Interviewer: How does this 82-residue minibinder sit on its target, the Meyerozyma coenzyme Q-binding protein COQ10 START domain-containing protein?

Target: MQDAVGGLNLLLYKYTVCHNSTNMTKISTSIIIDAPPSKVKEVFLDFKSYPSWNSFVTSIKGDSQEVGSILNVEITPPGKSKQQFKPKIVENSDTKFAWVGSLGSEYIFKGHHQYEFISVENGTKTKLVQSEDFSGILSSPLLYLVKASTLKGFENSNEDLKKKVESS

Starting design: SEEELGGGEEEEEEAKAAKIKKLEDQIFRLLNEIDPKDDEIIKLRKEGTPEGRKEIKKLKIEILKLLEKIDKKFAEIEKIRQ

The predicted pose of the binder on its target:
């Protein structure tokens, strides 16, 4: 192993310099849902129902919804293979839900995913903002591969939630 | 022979998309191989033994080899897209 330490340094240099050309570390979407934030969040937190209505977040399992709890989440991005990860809940208030997940390690690829339930039209409607901040040495090249499908997945999930809430 | 001209371009584009999807799947599988190795490094650091430090060095080398494989697959995808 003639140059193992040098090999890691070169890989880090390549991914910090060559693949960071887009300056994209965040994806964000929003949708208007014709229901109060409390109703939207109630349906959002019914994790056991996700396989029946959400085409992107196809499964969420976990014993608790408290901050610090670990979930088991399955996503199926459009045109991509399904993926599983175990994010930790970092925020769960009346107006926000957030988790942090990673692939490989937080040093390699980390995602901070947020949902905001913003009251609009005097509380009769909700502006749902879904966003994710990405970091790690492979975040730029991985986003180059999957940004479009991930963004479409967020939009599909937003629309699926809207339909679920408004049909009840 | 003339029936090959129109179908060839469409089949070539589908073949490129399939190759890219396969390479993407391989990248995610390699990332999933890194997860348990990183978990073990975290555990061994908490223990703090000389034997643990030797194992951490071995695991880091294994992770570097996996990252090199991932880098080659990124390069293969880039070549197909050009």
């Amino acid at each position: 192993m003639q140059d193992a330490v040098g090999g890691l340094n070169l890989l880090l240099y390549k991914y910090t310099v060559c693949h960071n050309s887009t300056n994209m570390t965040k994806i964000s979407t929003s949708i208007i849902i014709d229901a109060p934030p409390s109703k939207v969040k109630e349906v959002f937190l019914d994790f056991k129902s996700y396989p029946s209505w959400n085409s992107f977040v196809t499964s969420i399992k976990g014993d608790s919804q408290e901050v610090g709890s670990i979930l088991n989440v399955e996503i199926t991005p459009p045109g991509k293979s399904k993926q599983q990860f175990k994010p930790k809940i970092v925020e769960n208030s009346d107006t926000k839900f957030a988790w942090v997940g990673s692939l490989g390690s937080e040093y390699i690829f980390k995602g901070h995913h947020q949902y905001e339930f913003i009251s609009v039209e005097n509380g009769t409607k909700t502006k749902l903002v879904q966003s994710e901040d990405f970091s790690g040495i492979l975040s730029s090249p991985l986003l180059y591969l999957v940004k479009a499908s991930t963004l479409k997945g967020f939009e599909n999930s937003n629309e699926d939630l809207k339909k679920k809430v408004e049909s009840s | 022979s003339e029936e090959e001209l129109g179908g060839g371009e469409e089949e070539e584009e589908e073949a490129k998309a399939a190759k890219i999807k396969k390479l993407e799947d391989q990248i995610f599988r390699l990332l999933n191989e890194i997860d348990p190795k990183d978990d073990e490094i975290i555990k061994l650091r908490k223990e703090g033994t000389p034997e643990g430090r030797k194992e951490i060095k071995k695991l880091k080398i294994e992770i570097l080899k996996l990252l090199e494989k991932i880098d080659k697959k990124f390069a293969e995808i880039e070549k197909i897209r050009q």

Designer: Two binder helices meet the target. The first lays F28, L31 and I34 across a hydrophobic patch including target L103, I108 and L142. The second sets L67, D71 and F74 against the target's helices. These structures and all changes in binding are predictions, not measurements. Each mutant is compared with the template, the best design so far.

Interviewer: What do I34->Q, L67->Y and E78->F do?

Designer: The mutant is expected to be a much weaker binder, with no reliable placement. I34 and L67 both touch target I108 in the template, so a polar amide and a bulky ring may suit that patch poorly.

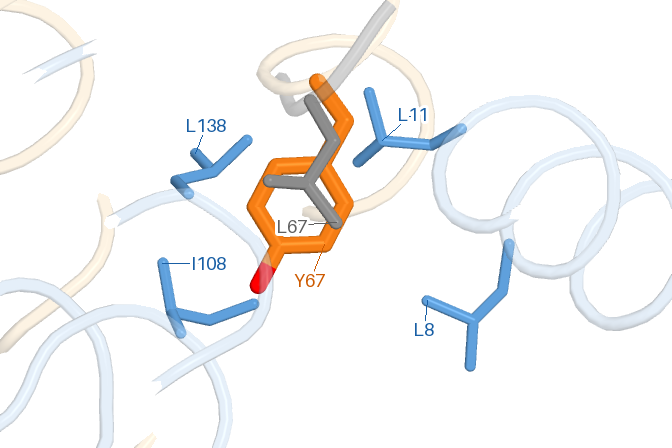
L67->Y near target L11 and I108, with the old side chain gray, the new orange and target residues blue. In every panel, a dashed line is a polar contact in that particular model; some don't hold up in repeat predictions, and the text doesn't count them.

Interviewer: And K21->E with D71->V?

Designer: A far weaker binder is expected, its pose uncertain. K21 hydrogen-bonds to target S81, while D71 pairs with target K14 and Y15. Reversing one charge and removing the other may break those links.

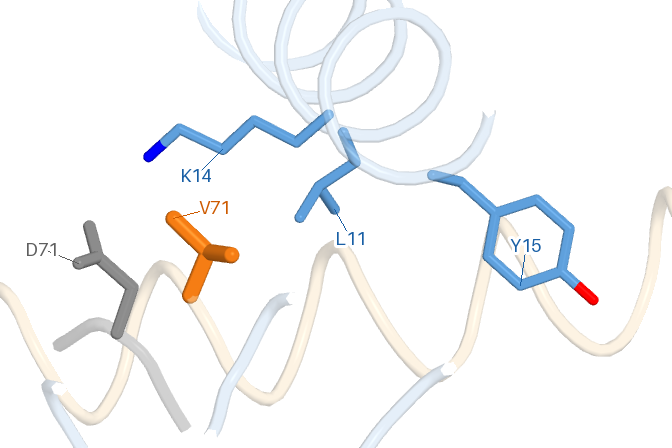
D71->V beside target L11, K14 and Y15.

Interviewer: What about L23->I, D35->T and K72->R?

Designer: Predicted binding is about the same, so the template stays. Threonine keeps aspartate's hydrogen bond to the backbone of target G104, and the other two positions make no lasting contact before or after.

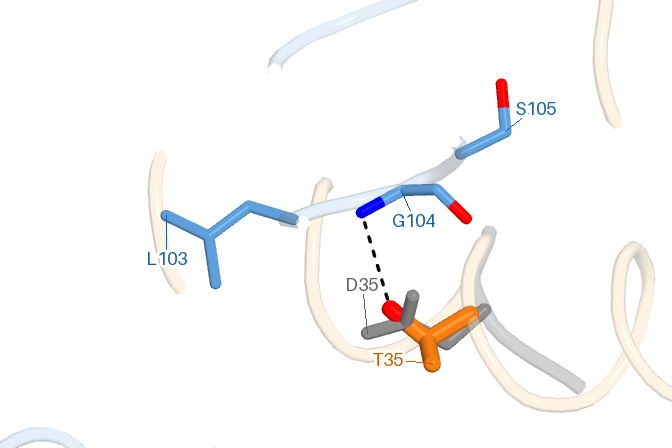
D35->T beside target L103, G104 and S105.

Interviewer: I34->Y and D38->Q?

Designer: This is expected to be a much weaker binder, without a settled pose. The original residues lie against the target's loop at G104 and S105, where larger side chains may not fit.

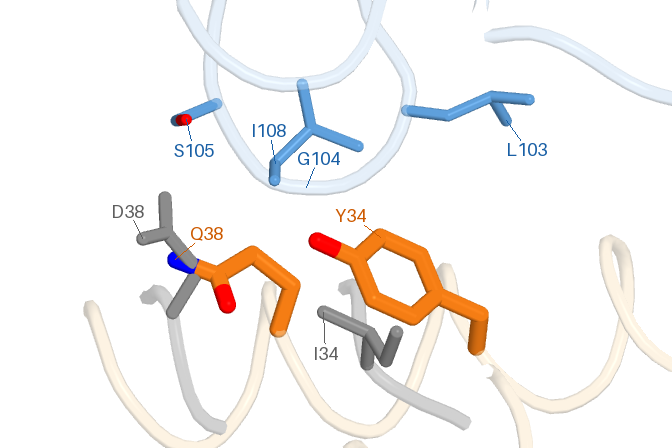
I34->Y and D38->Q near target G104, S105 and I108.

Interviewer: How do E24->D, F28->L and I77->L fare?

Designer: Expect a far weaker binder, with no dependable pose. F28 nestles among target Q83, L103, L142 and V146, and E24 forms a salt bridge with target K80. Smaller replacements may fall short of those partners.

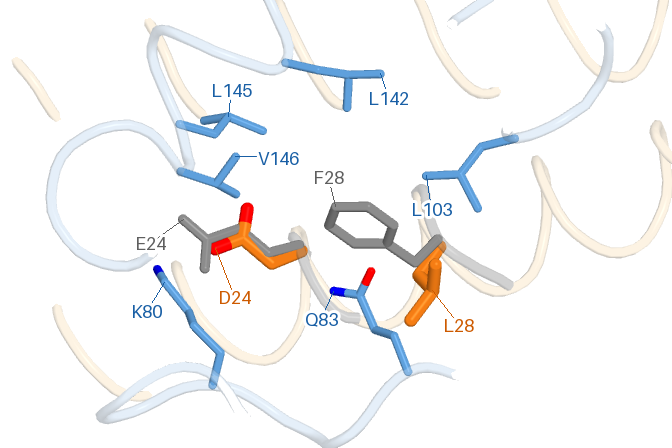
F28->L and E24->D, overlaid on the template's pose, near target K80, L103 and L142.

Interviewer: Take D25->S, N32->E and F74->Y.

Designer: They are expected to give a much weaker binder that cannot be placed reliably. Serine may lose D25's hydrogen bond to target S81, and tyrosine may bury a hydroxyl where F74 meets target Y15, P141, L142 and L145.

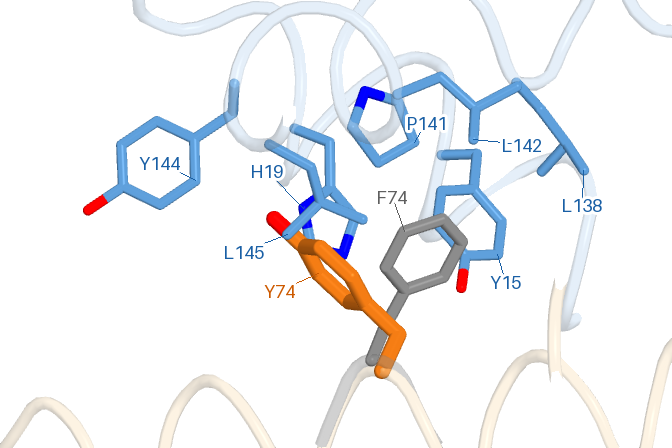
F74->Y, overlaid on the template's pose, near target Y15, P141 and L145.

Interviewer: What of K21->N, D35->T and D38->N?

Designer: This mutant is expected to be a stronger binder and becomes the template. Position 21 switches its hydrogen bond from target S81 to K80, while T35 and N38 still meet target G104 and S105. Removing a positive charge near that lysine may help, though no mutation is isolated.

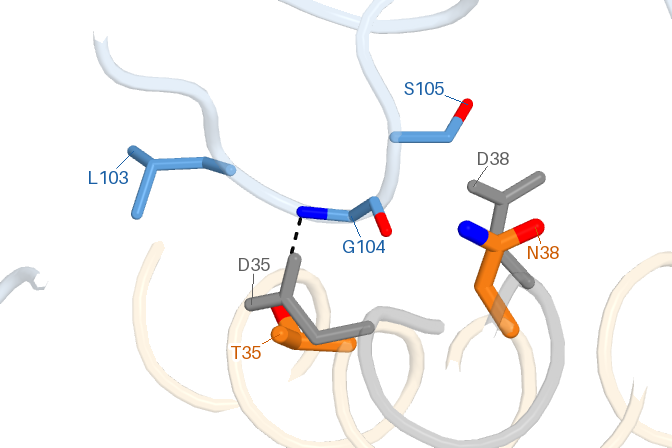
D35->T and D38->N beside target G104 and S105.

Interviewer: Now I61->L, L64->I and F74->Y?

Designer: The prediction is a far weaker binder with no clear pose. I61 only grazes the target, and L64 rests on target G7. The recurrence of tyrosine at 74 casts suspicion on its hydroxyl, without proof.

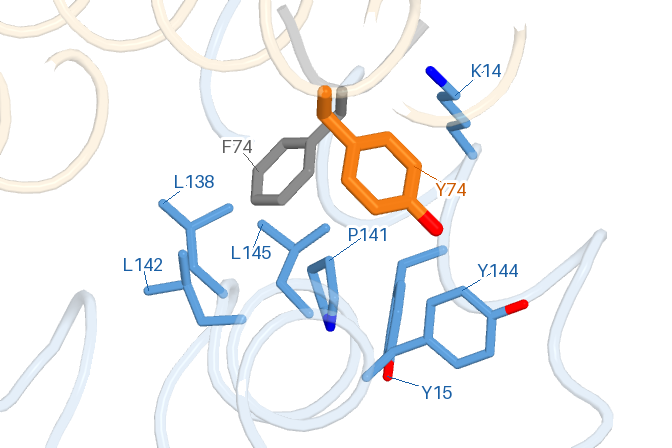
F74->Y among target Y15, P141, L142 and L145.

Interviewer: L67->W with D71->K?

Designer: A much weaker binder is expected, its placement unresolved. Lysine puts a like charge where D71 pairs with target K14, and tryptophan may crowd L67's spot against target L11.

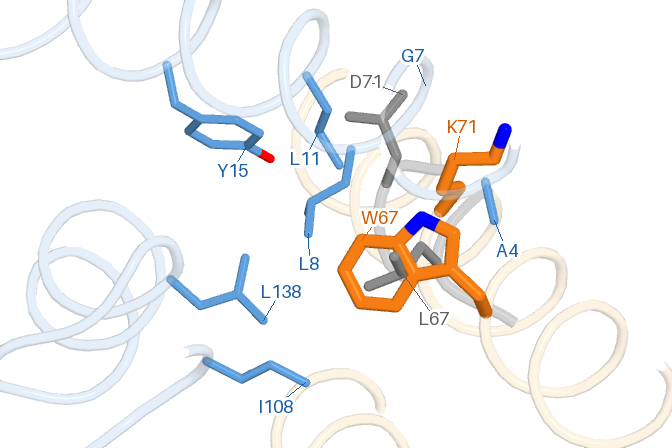
L67->W and D71->K near target L8, L11 and Y15.

Interviewer: How about I27->S, L64->F and L67->N?

Designer: Together they make for a far weaker predicted binder, lacking a trustworthy pose. Asparagine is probably too polar to replace leucine against target L11, and phenylalanine may be too large beside target G7.

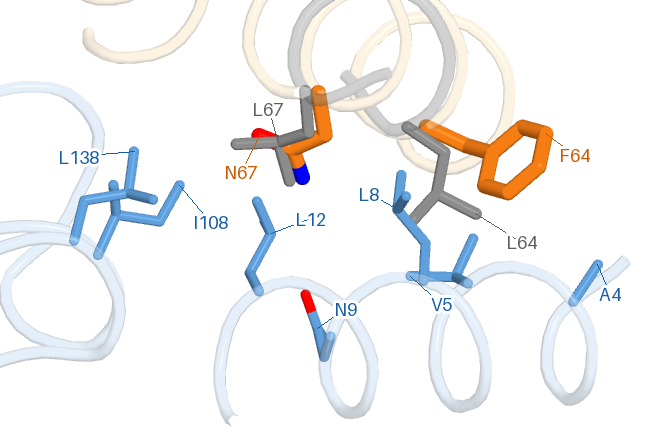
L67->N and L64->F near target A4, L8 and I108.

Interviewer: And T35->S, K60->Y and L67->Q?

Designer: That mutant is expected to be a much weaker binder too, with its position in doubt. A polar amide again replaces leucine beside target L11, though disturbing K60's contact with target A4 could also matter.

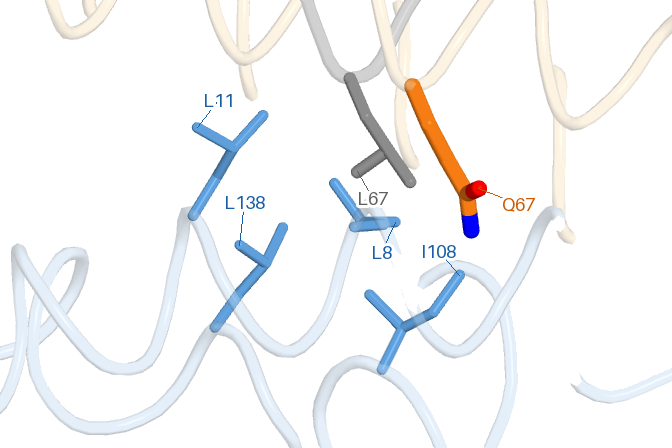
L67->Q near target L8, L11 and I108.

Interviewer: What happens with D25->E, I61->V and L67->H?

Designer: Expect a far weaker binder. E25 keeps the bond to target S81, but position 67 leaves target L11 and hydrogen-bonds to the backbone of target A4. The binder shifts, and I34 and N38 lose target I108 and S105, which may outweigh the new bond.

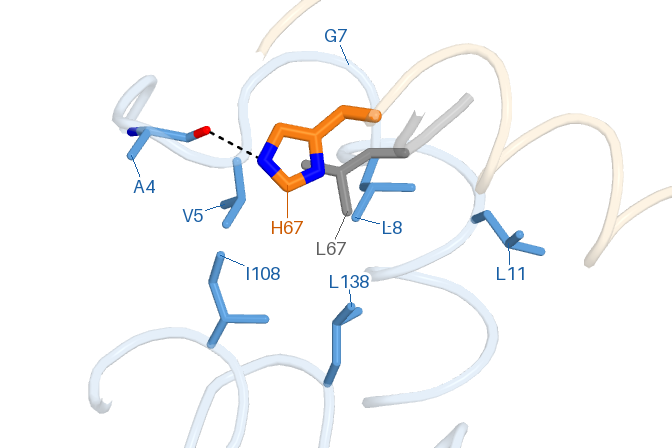
L67->H among target A4, V5, L8 and L11.

Interviewer: L64->P and R81->N?

Designer: The pair is expected to make a stronger binder, and both carry forward. The old contacts, with target G7 and Y144 respectively, disappear, and proline usually strains a helix. The contacts don't explain this gain.

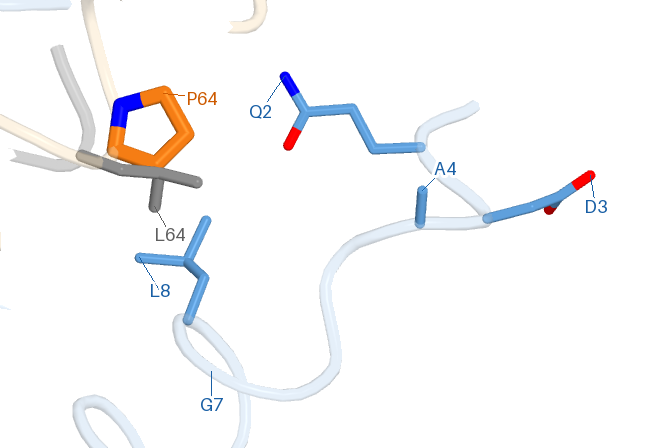
L64->P near target A4, G7 and L8.

Interviewer: What about N21->E with E78->P?

Designer: A weaker binder is expected. Position 21 loses its hydrogen bond to target K80 and merely brushes target G79. Position 78 has no steady contact either way, but proline may distort the second helix, since L67 loses target L11 and D71 its bonds to target K14 and Y15.

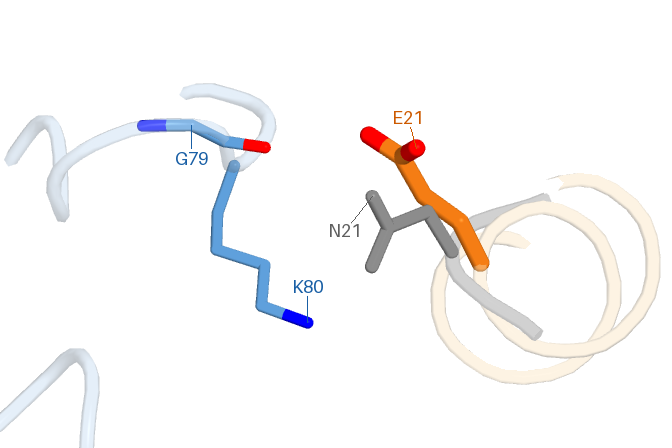
N21->E beside target G79 and K80.

Interviewer: F28->L, I34->L and L67->W?

Designer: The expectation is a much weaker binder, with no convincing pose. All three positions stay hydrophobic, which suggests that the patch around target L103 and I108 also demands a particular size and shape.

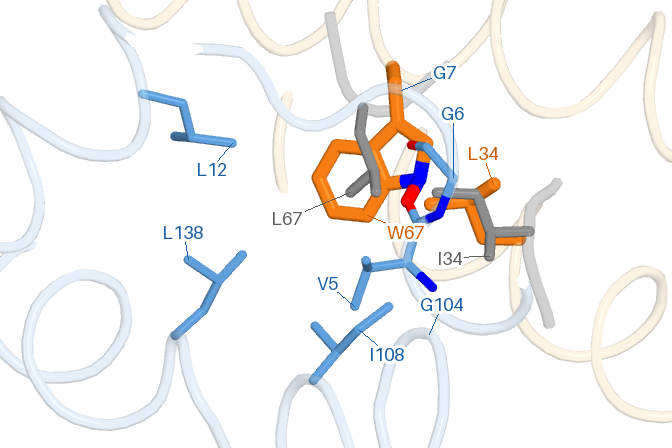
L67->W and I34->L near target G104, I108 and L138.

Interviewer: How do E24->T, D71->I and I77->V fare?

Designer: They are expected to yield a stronger binder, the new template. The salt bridges to target K80 and K14 go, but I71 lies against target G7, L8 and L11. T24 and V77 still touch target L145, and N81 gains a hydrogen bond to target Y144. Hydrophobic packing may repay the lost charge pairs. The similar D71->V may have suffered from its shape or from accompanying K21->E.

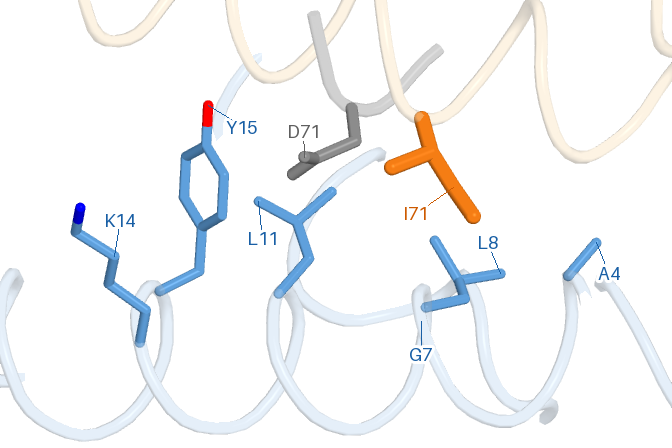
D71->I among target G7, L8, L11 and K14.

Interviewer: And F28->L with I70->R?

Designer: This is expected to be a far weaker binder. Leucine loses the ring's contacts with target L103 and V146, while L31 and F74 both slip off target L142. Position 70 gives up only a glancing contact, so the missing ring seems the likelier cause.

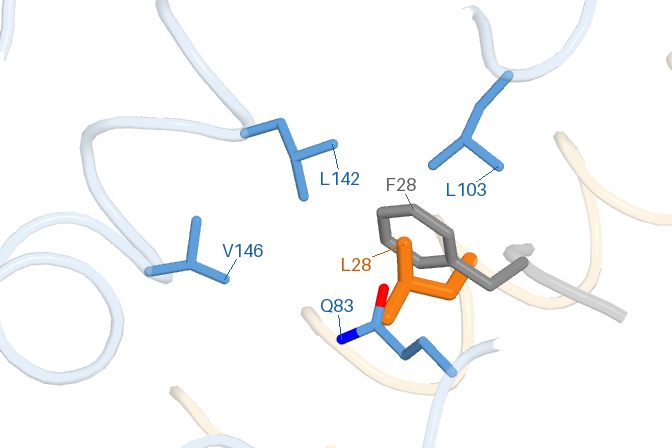
F28->L among target Q83, L103, L142 and V146.

Interviewer: F28->Y with N38->I?

Designer: A much weaker binder is predicted. I38 still touches target S105, but position 28 loses target V146, and L31 loses target L142. The hydroxyl may unseat the ring, although I38 could share the blame.

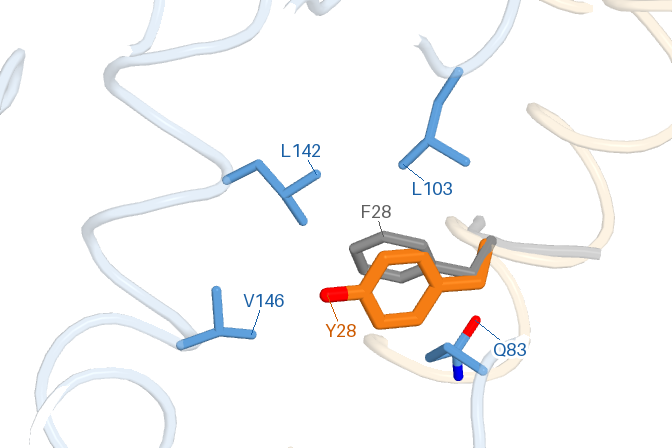
F28->Y among target Q83, L103, L142 and V146.

Interviewer: Which design comes out best?

Designer: The one carrying K21->N, E24->T, D35->T, D38->N, L64->P, D71->I, I77->V and R81->N. It is expected to be a far stronger binder than the start, with a confidently modelled interface.

Final design: SEEELGGGEEEEEEAKAAKINKLTDQIFRLLNEITPKNDEIIKLRKEGTPEGRKEIKKLKIEIPKLLEKIIKKFAEVEKINQ

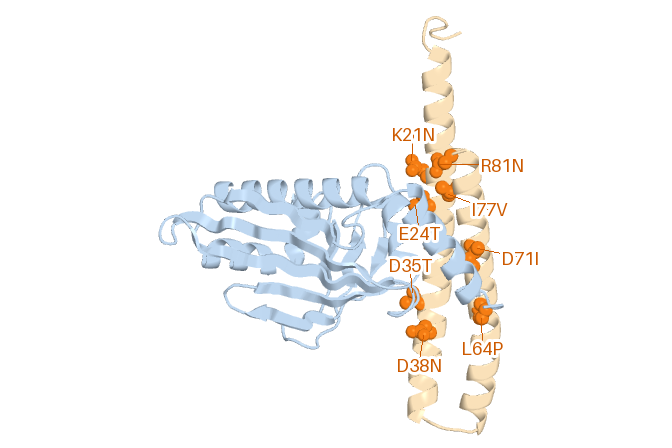
The final complex, with the target pale blue, the binder pale orange and side chains that differ from the start as orange spheres.

Interviewer: So what does this target want from a binder?

Designer: The predictions favor a closely fitted hydrophobic core: phenylalanine at 28 and 74 and leucine at 31 around target L142, isoleucine at 34 and leucine at 67 against target I108, and isoleucine at 71 on target L8 and L11. At the rim they favor compact polar residues, with N21, D25, T35 and N38 meeting the target's loops.

Because the mutations come in groups, each single preference is an inference. Still, the predictions argue against shrinking F28, adding a hydroxyl to either phenylalanine, putting polar or bulky side chains at 34 or 67, and placing glutamate at 21 or lysine at 71.